# Nanobody design against an Azonexaceae HIRAN domain-containing protein

Target, a HIRAN domain-containing protein from Azonexaceae (possibly a single domain of it): MPELAFFILRCALAGSQYHALAEVGAEMAAGDRLELQREATNRHDPEAVAVLWRGQRIGYLPRTLNRPLAEALDEGIALHARITSLHLAATPWQRLELTVYAAL

Starting nanobody, numbered sequentially along the chain: EVQLVESGGGLVQPGGSLRLSCTASGMTSLILQMGWYRQAPGNQRELAATIFIDGSIIYADSVKGRFTISRDKNTVYLQMNSLKPEDTAVYYCHLLRLNRRQILENYWGQGTQVTVSS

Folding the sequences together gives this model.
């Protein structure tokens, strides 16, 4: 059954070296669904949006683009993401590309 | 509802510069693009420049190299250099957003006149 979703943007996963990506990456594949979790109380970035795979934080949306997505989540716009590509042996900022969608 | 407030238009000599600004207020989440269109008398409204949510930019061929669009939060700027008489037009701020009901909304400013004349 086709899933109705509106393309928003594509970006690299940020901060993967500090989270679960190294531990769970072998189980992941392109096309896997990712969840976006607003972390409004994050002291390092009040606009932080965490990226989760099956409930485990694997990184964050990049700070350079997260503000509009954080605001959308705060207003209740339903967003999710999917893995676009994986290169687990690459440098941290090149390991995972994701695409963000709004649910229709 | 979103409201757009434009400023920075005016009369300038050929070769001169102007900087337009447009600030969005109200329900401003998930802005997919903001930009500037222009309309000269007797012509259709045409794109001058737009910046997308991911930071990518499109310019009309007629303004490339002379106009620079930038965005800071809910404000978009158009730096217009090396102005020519053919740049004379009303410049309209444009905003496309996705709302809470997942509906695309287009918003337009009231327009600001730019006149390039000796």
């Amino acid at each position: 059954m086709p899933e109705l979703a509106f393309f928003i943007l594509r970006c690299a996963l940020a901060g993967s070296q500090y989270h679960a990506l190294a531990e769970v990456g072998a189980e992941m594949a392109a096309g896997d669904r990712l969840e976006l979790q607003r972390e409004a109380t994050n002291r390092h970035d009040p606009e932080a949006v965490a990226v989760l795979w099956r409930g485990q934080r694997i990184g964050y949306l990049p700070r350079t683009l997260n503000r509009p997505l954080a605001e959308a989540l705060d207003e209740g716009i339903a967003l999710h993401a999917r893995i676009t590509s994986l290169h687990l042996a690459a440098t941290p900022w090149q390991r995972l590309e994701l695409t963000v969608y709004a649910a229709l | 509802e979103v409201q757009l407030v434009e400023s920075g238009g005016g009369l300038v000599q050929p070769g001169g510069s102007l900087r337009l600004s447009c600030t969005a207020s109200g329900m401003t989440s998930l802005i997919l693009q903001m930009g500037w269109y222009r309309q000269a008398p007797g012509n259709q409204r045409e794109l001058a420049a737009t910046i997308f949510i991911d930071g990518s930019i499109i310019y009309a061929d007629s303004v490339k190299g002379r106009f620079t669009i930038s965005r800071d939060k809910n404000t978009v700027y158009l730096q217009m250099n090396s102005l020519k008489p053919e740049d004379t037009a009303v410049y309209y701020c444009h905003l496309l957003r996705l709302n809470r009901r997942q509906i695309l909304e287009n918003y337009w400013g009231q327009g600001t006149q730019v006149t390039v004349s000796s």

All structures and effects described here came from computation, and none was measured in an experiment.

## Round 1: S29D and R100Q

The binder's Ser29, in CDR1, lay against the target's helical Glu71 and Glu75 and hydrogen-bonded to Glu75. Arg100, in CDR3, only grazed the target's Glu75 and Ile77. Together, S29D and R100Q were expected to weaken binding relative to the starting design, which remained the parent sequence for the next round.

The variant could not be placed on the target with confidence. Adding a negative charge and removing a positive one near these glutamates was probably unfavorable, although the effects of the two swaps could not be separated.

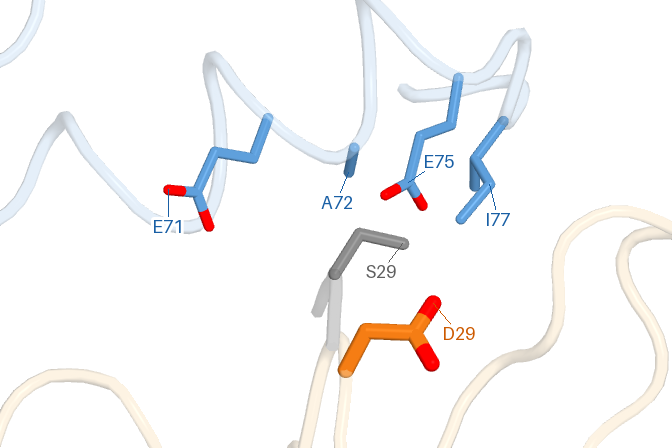
S29D beside the target's Glu71, Ala72, Glu75 and Ile77, with the old side chain in gray, the new one in orange and target residues in blue. The close-ups each come from a single predicted structure, whose polar contacts are dashed; the text counts only contacts that most of the models share.

## Round 2: L30D

Leu30, in the binder's CDR1, rested on the target's Ile8, Ala72 and Ile77. With L30D, the nanobody was predicted to be a far looser binder than the parent sequence, and the swap was discarded.

No reliable binding pose emerged. Aspartate would bring a charge into a nonpolar patch with nothing to replace its surrounding water, and it would probably lose much of the leucine's packing as well.

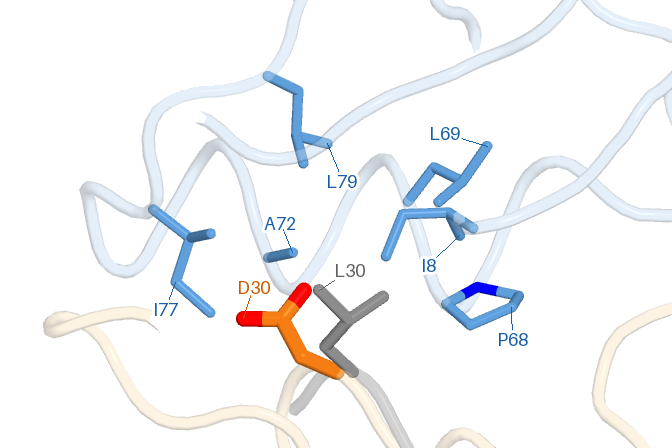
L30D laid onto the earlier design's pose, among the target's Ile8, Pro68, Leu69, Ala72, Ile77 and Leu79.

## Round 3: L96H

The binder's Leu96, in CDR3, had no consistent contact with the target. The binder with L96H was predicted to outbind the parent sequence, and the swap was carried forward.

His96 did not engage the target either, and the binder's Gln102 stopped packing against the target's Ala103. These contacts did not explain the gain, which may have come from a change in how CDR3 was supported.

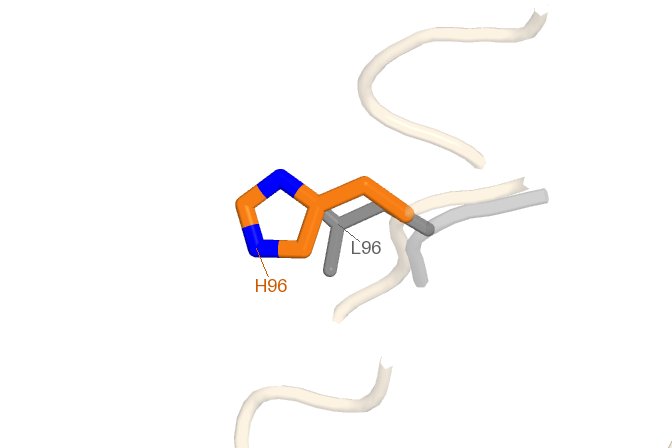
L96H, with no target residue close enough to be drawn.

## Round 4: I53V

Ile53, in the binder's CDR2, sat against the target's strand residue Leu9 and helix residue Pro68. In the I53V variant, predicted recognition of the target improved over the parent sequence, so Val53 was kept.

Valine still met Pro68 but no longer Leu9, which the binder's neighboring Asp54 now touched. Valine has the same branching as isoleucine with one carbon fewer, and the smaller side chain may have let CDR2 settle more comfortably against the target.

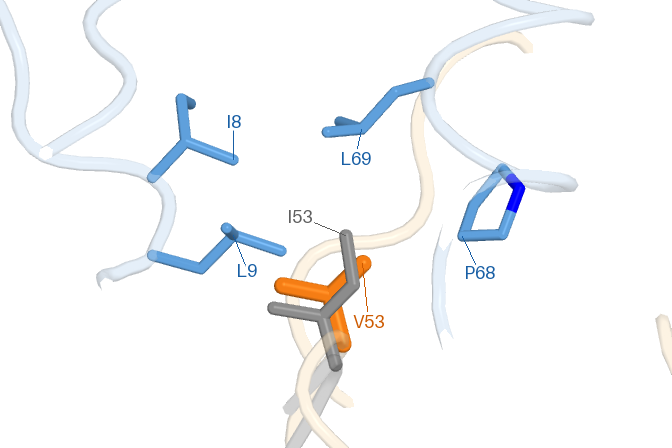
I53V near the target's Ile8, Leu9, Pro68 and Leu69.

## Round 5: F52Y and N99T

The binder's Phe52, in CDR2, made no lasting target contact, while Asn99, in CDR3, just brushed the target's Ile77. The variant with F52Y and N99T was a keeper, predicted to bind better than the parent sequence, and both swaps were carried forward.

Tyr52 likewise made no lasting contact, and Thr99 touched Ile77 just as lightly. The contacts gave no reason for the improvement, and neither swap could be credited alone.

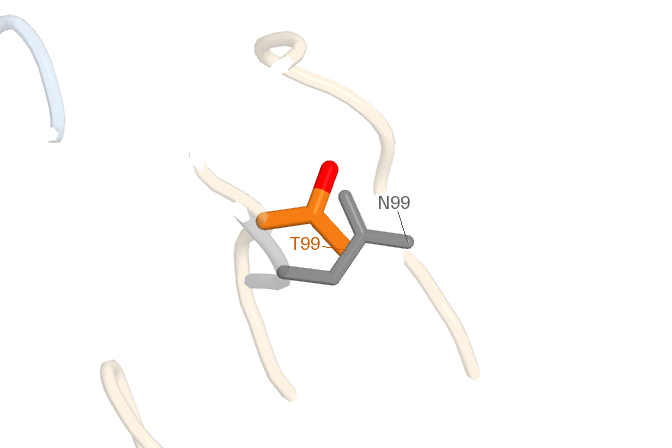
N99T, with no target residue near enough to be shown.

## Round 6: N106D

Asn106, toward the end of the binder's CDR3, had no regular contact with the target. Predicted affinity was compromised by N106D, and the parent sequence stayed as it was.

Asp106 also stayed off the target, while the binder's Gln102 gained packing against the target's Ile77. That added contact did not account for the decline. Since the swap preserved size and shape, the new charge may have disturbed the loop.

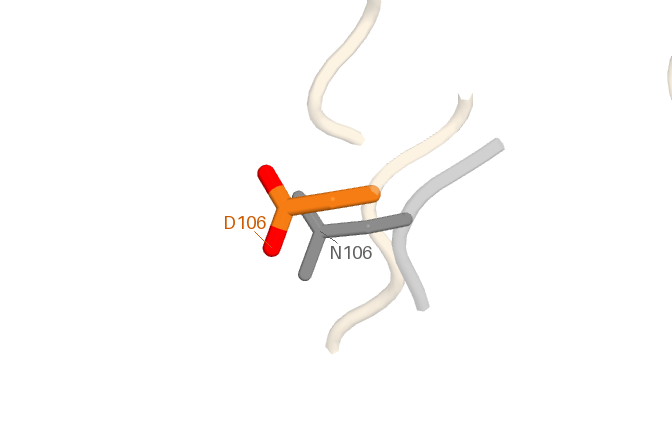
N106D, with no target residue within drawing range.

## Round 7: T28S

The binder's Thr28, in CDR1, did not consistently touch the target. T28S was expected to leave binding about as it was, and the parent sequence retained threonine.

Ser28 formed a hydrogen bond to the target's Glu75. An exposed hydrogen bond often contributes little because both partners give up bonds to water, which may be why this one brought no clear benefit.

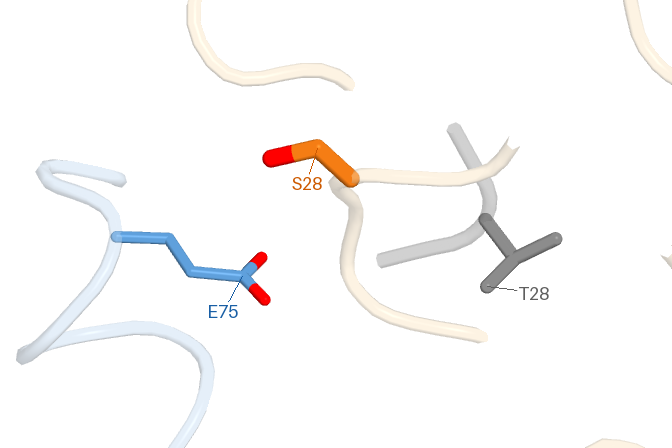
T28S and the target's Glu75, with the old binder laid onto the new pose.

## Round 8: Q102Y

Gln102, in the binder's CDR3, hydrogen-bonded to the backbone of the target's Ala78 and Ala103 and also packed against Ala78. Q102Y produced what was modelled as a much looser binder than the parent sequence, and it was not kept.

Tyr102 lay against the target's Phe6, Ile77, Ala102 and Ala103. It retained the backbone bond to Ala78 but lost the one to Ala103. Elsewhere, the binder's Leu30 and Arg100 gained packing on Ile77, and its Leu98 on Phe6. However, Leu30 came away from the target's Pro68 and Leu69, and the binder's Leu32 came away from Phe6.

The bulky ring probably shifted the binder and unseated these CDR1 leucines. Glutamine's amide, with separate donor and acceptor groups, also seemed better suited to the exposed backbone than a single hydroxyl.

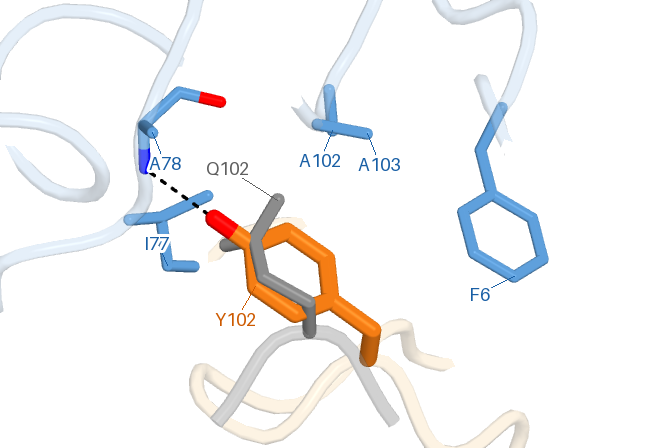
Q102Y among the target's Phe6, Ile77, Ala78, Ala102 and Ala103.

## Round 9: L32D

Leu32, in the binder's CDR1, covered Phe6 and Ile8 on a strand of the target. The binder with L32D was predicted to underperform the parent sequence by a wide margin, so leucine stayed.

The modelling did not settle on a trustworthy pose. As at position 30, the likely problem was a short, charged side chain facing hydrophobic residues that offered it no polar partner.

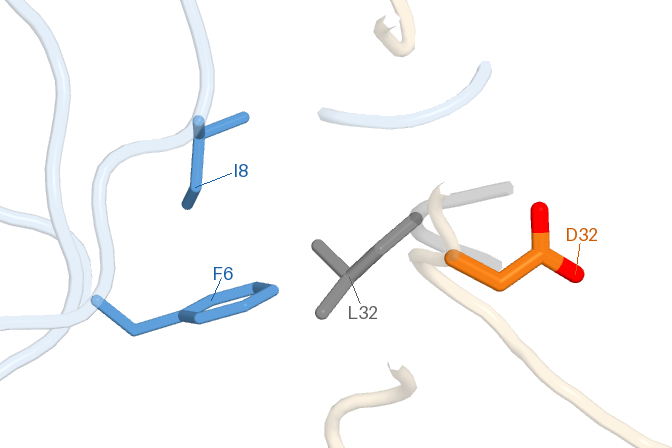
L32D beside the target's Phe6 and Ile8.

## Round 10: L30V

In the current parent sequence, Leu30 fitted among the target's Ile8, Pro68, Leu69 and Ala72, spanning strand and helix. In the L30V variant, computed recognition of the target was far poorer, and the swap was rejected.

The variant's position on the target was uncertain. Valine is nonpolar, but it is shorter than leucine and branches closer to the backbone. Taken with L30D, this suggested that the site needed leucine's reach and shape as well as its hydrophobicity.

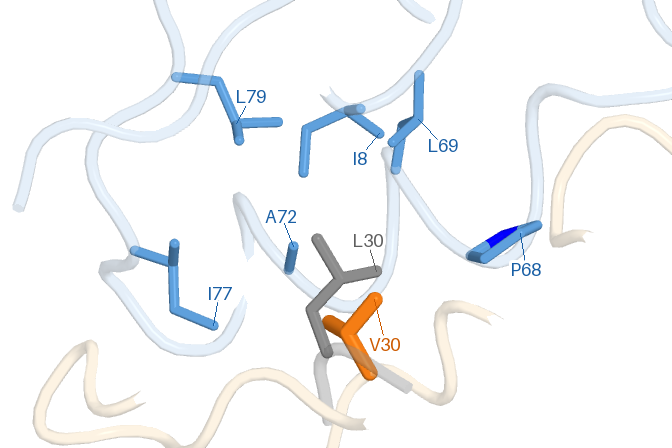
L30V among the target's Ile8, Pro68, Leu69, Ala72, Ile77 and Leu79.

## Round 11: R100F

The binder's Arg100 made only glancing contact with the target's Glu75 and Ile77. The R100F variant was dropped, as it was predicted to bind worse than the parent sequence.

Phe100 skimmed Glu75, Gly76 and Ile77 without packing firmly. Arginine may have offered a loose attraction to Glu75 that an uncharged ring could not supply. This was consistent with round 1, although R100Q was never tested alone.

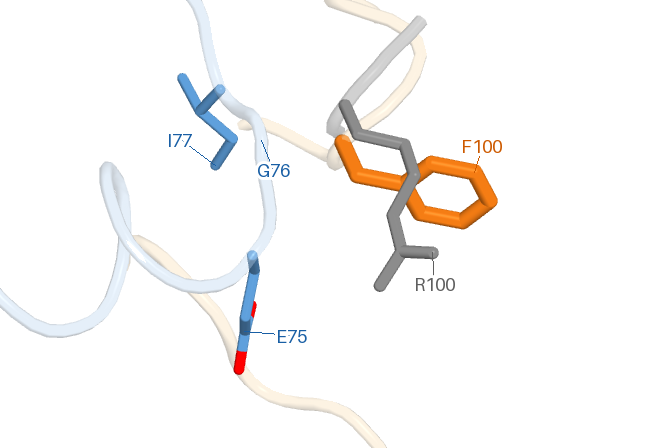
R100F near the target's Glu75, Gly76 and Ile77.

## Round 12: D54N

Asp54, in the binder's CDR2, leaned against the target's Leu9. With D54N, predicted affinity fell below that of the parent sequence, and aspartate was retained.

Asn54 touched Leu9 as well, so the contacts left the difference unexplained. The two side chains are almost the same size, which pointed to the charge or to hydrogen bonding within the loop as possible causes.

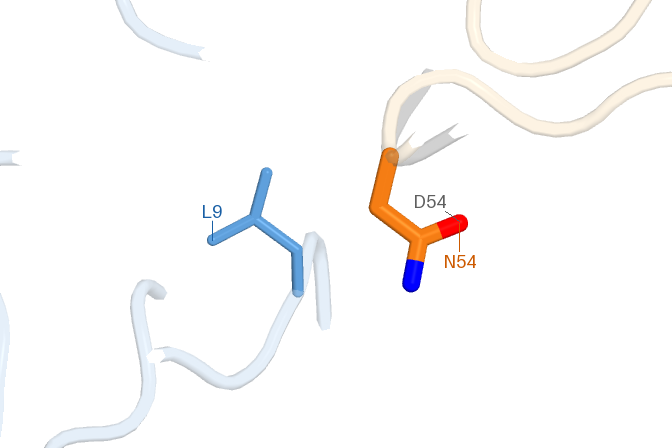
D54N beside the target's Leu9.

## Round 13: L32M

This round returned to the binder's Leu32, which rested on the target's Phe6 and Ile8. L32M was expected to weaken binding, and the parent sequence was left unchanged.

Met32 reached the same target residues, but the binder's Gln102 lost its packing against the target's Ala78. Methionine preserved the nonpolar character, which probably made it less damaging than aspartate. Its longer, more flexible chain may nevertheless have fitted less snugly than a branched one.

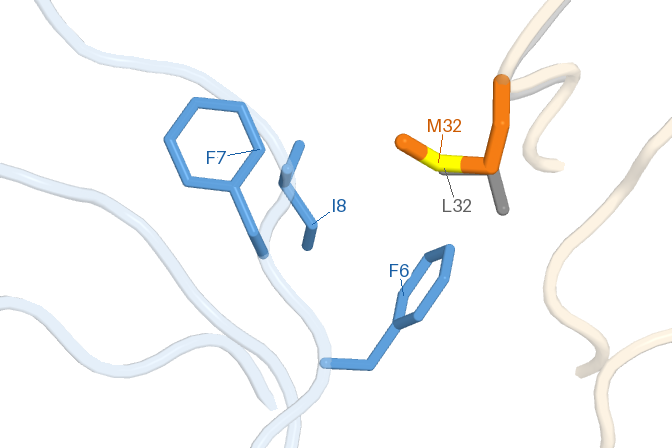
L32M alongside the target's Phe6, Phe7 and Ile8.

## Round 14: T99Y

Thr99, in the binder's CDR3, was only in faint contact with the target's Ile77. The nanobody carrying T99Y was computed to be a far looser binder than the parent sequence, so threonine stayed.

No dependable pose was found. Both asparagine and threonine had been accommodated here, suggesting that the much larger tyrosine crowded the interface or changed the shape of the loop. A position with little direct contact could evidently still be sensitive.

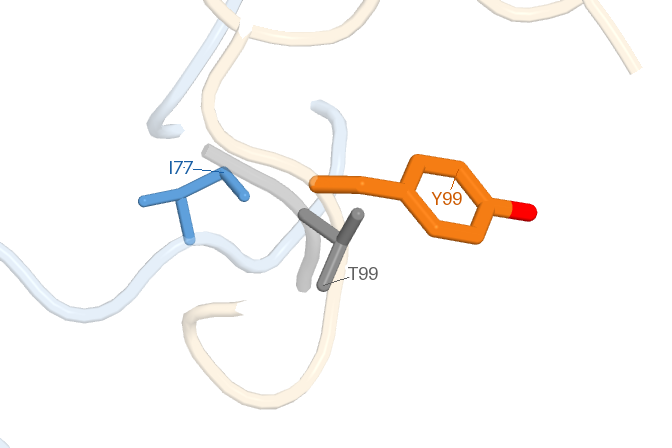
T99Y near the target's Ile77.

## Round 15: V53I

The binder's Val53 now sat against the target's Ile8 and Pro68. V53I restored the starting residue, and this binder was predicted to fall far short of the parent sequence. Valine was retained.

Ile53 touched Ile8, Pro68 and additionally Leu9. Meanwhile, the binder's Leu30 lost the target's Leu69, and the binder's Leu104 separated from the target's own Leu104. The extra carbon may have propped the surfaces apart, gaining local contact at the expense of packing elsewhere. The preference for valine agreed with round 4.

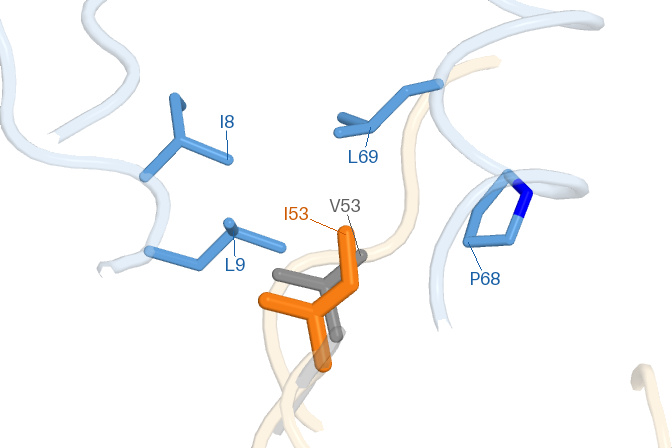
V53I near the target's Ile8, Leu9, Pro68 and Leu69.

## Round 16: L32I

The binder's Leu32, lying over the target's Phe6 and Ile8, was swapped for its isomer. In the L32I variant, predicted recognition was about equal to that of the parent sequence, which kept its leucine.

Ile32 held on to Phe6 but no longer packed against Ile8. Alongside the aspartate and methionine results, this suggested that the position suited a branched hydrophobic residue of leucine's size, with some freedom in where it branched.

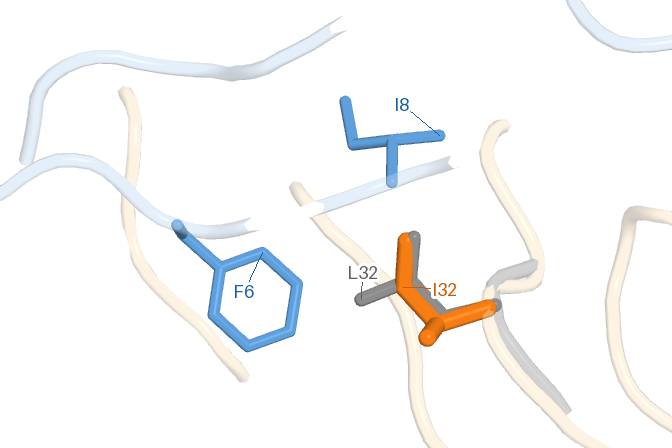
L32I beside the target's Phe6 and Ile8.

## Round 17: I103E

Ile103, in the binder's CDR3, had no persistent contact with the target. The I103E variant was predicted to bind better than the parent sequence and was kept.

Glu103 made no persistent contact either, so the gain had no direct explanation at the interface. If this side chain faced solvent, glutamate may simply have suited it better than an exposed hydrophobic group.

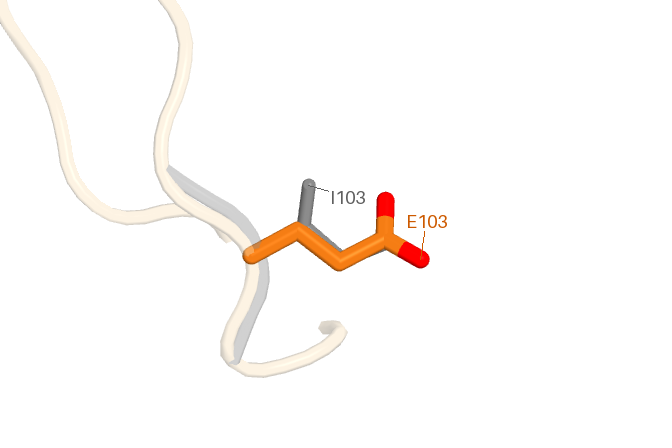
I103E, with no target residue close enough to appear.

## The resulting design

The best design overall came from round 17 and carried F52Y, I53V, L96H, N99T and I103E. It was predicted to bind far better than the starting nanobody, and its interface was modelled with confidence.

Final nanobody: EVQLVESGGGLVQPGGSLRLSCTASGMTSLILQMGWYRQAPGNQRELAATIYVDGSIIYADSVKGRFTISRDKNTVYLQMNSLKPEDTAVYYCHLHRLTRRQELENYWGQGTQVTVSS

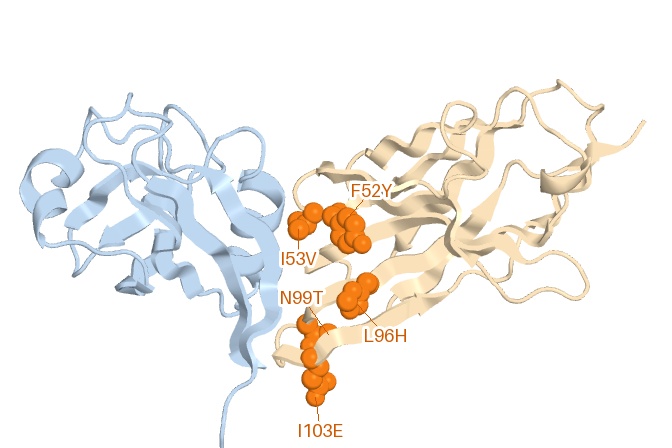
The whole final complex, with the target in pale blue, the binder in pale orange and the side chains that differ from the start as orange spheres.

## What the target wants from a binder

The predictions favored closely fitted nonpolar side chains over the target's Phe6, Ile8 and adjoining helix. The binder needed leucine at position 30, against the target's Ile8, Pro68, Leu69 and Ala72. Position 32 took leucine or isoleucine against Phe6, and position 53 did better with the smaller valine against Pro68. In the final model, the binder's Leu98 extended this packing to the target's Ile77 and Ala102, and its Leu104 to the target's Phe6 and Leu104, although neither was varied.

Around that patch, the predictions favored the binder's Gln102 for bonding to the backbone of the target's Ala78 and Ala103, Asp54 beside the target's Leu9, and Arg100 near the target's Glu75. The binder's Ser29 hydrogen-bonded to Glu75, and its untested framework residue Lys73 formed a salt bridge with the target's Glu71 despite lying near the like-charged Arg67.

The predictions disfavored aspartate at binder positions 30, 32 and 106, valine at 30, methionine at 32, and aromatic rings at 99, 100 and 102. Extra contacts were a poor guide when they displaced existing packing. Positions off the interface also deserved attention, since His96 and Glu103 each improved predicted binding without steadily touching the target.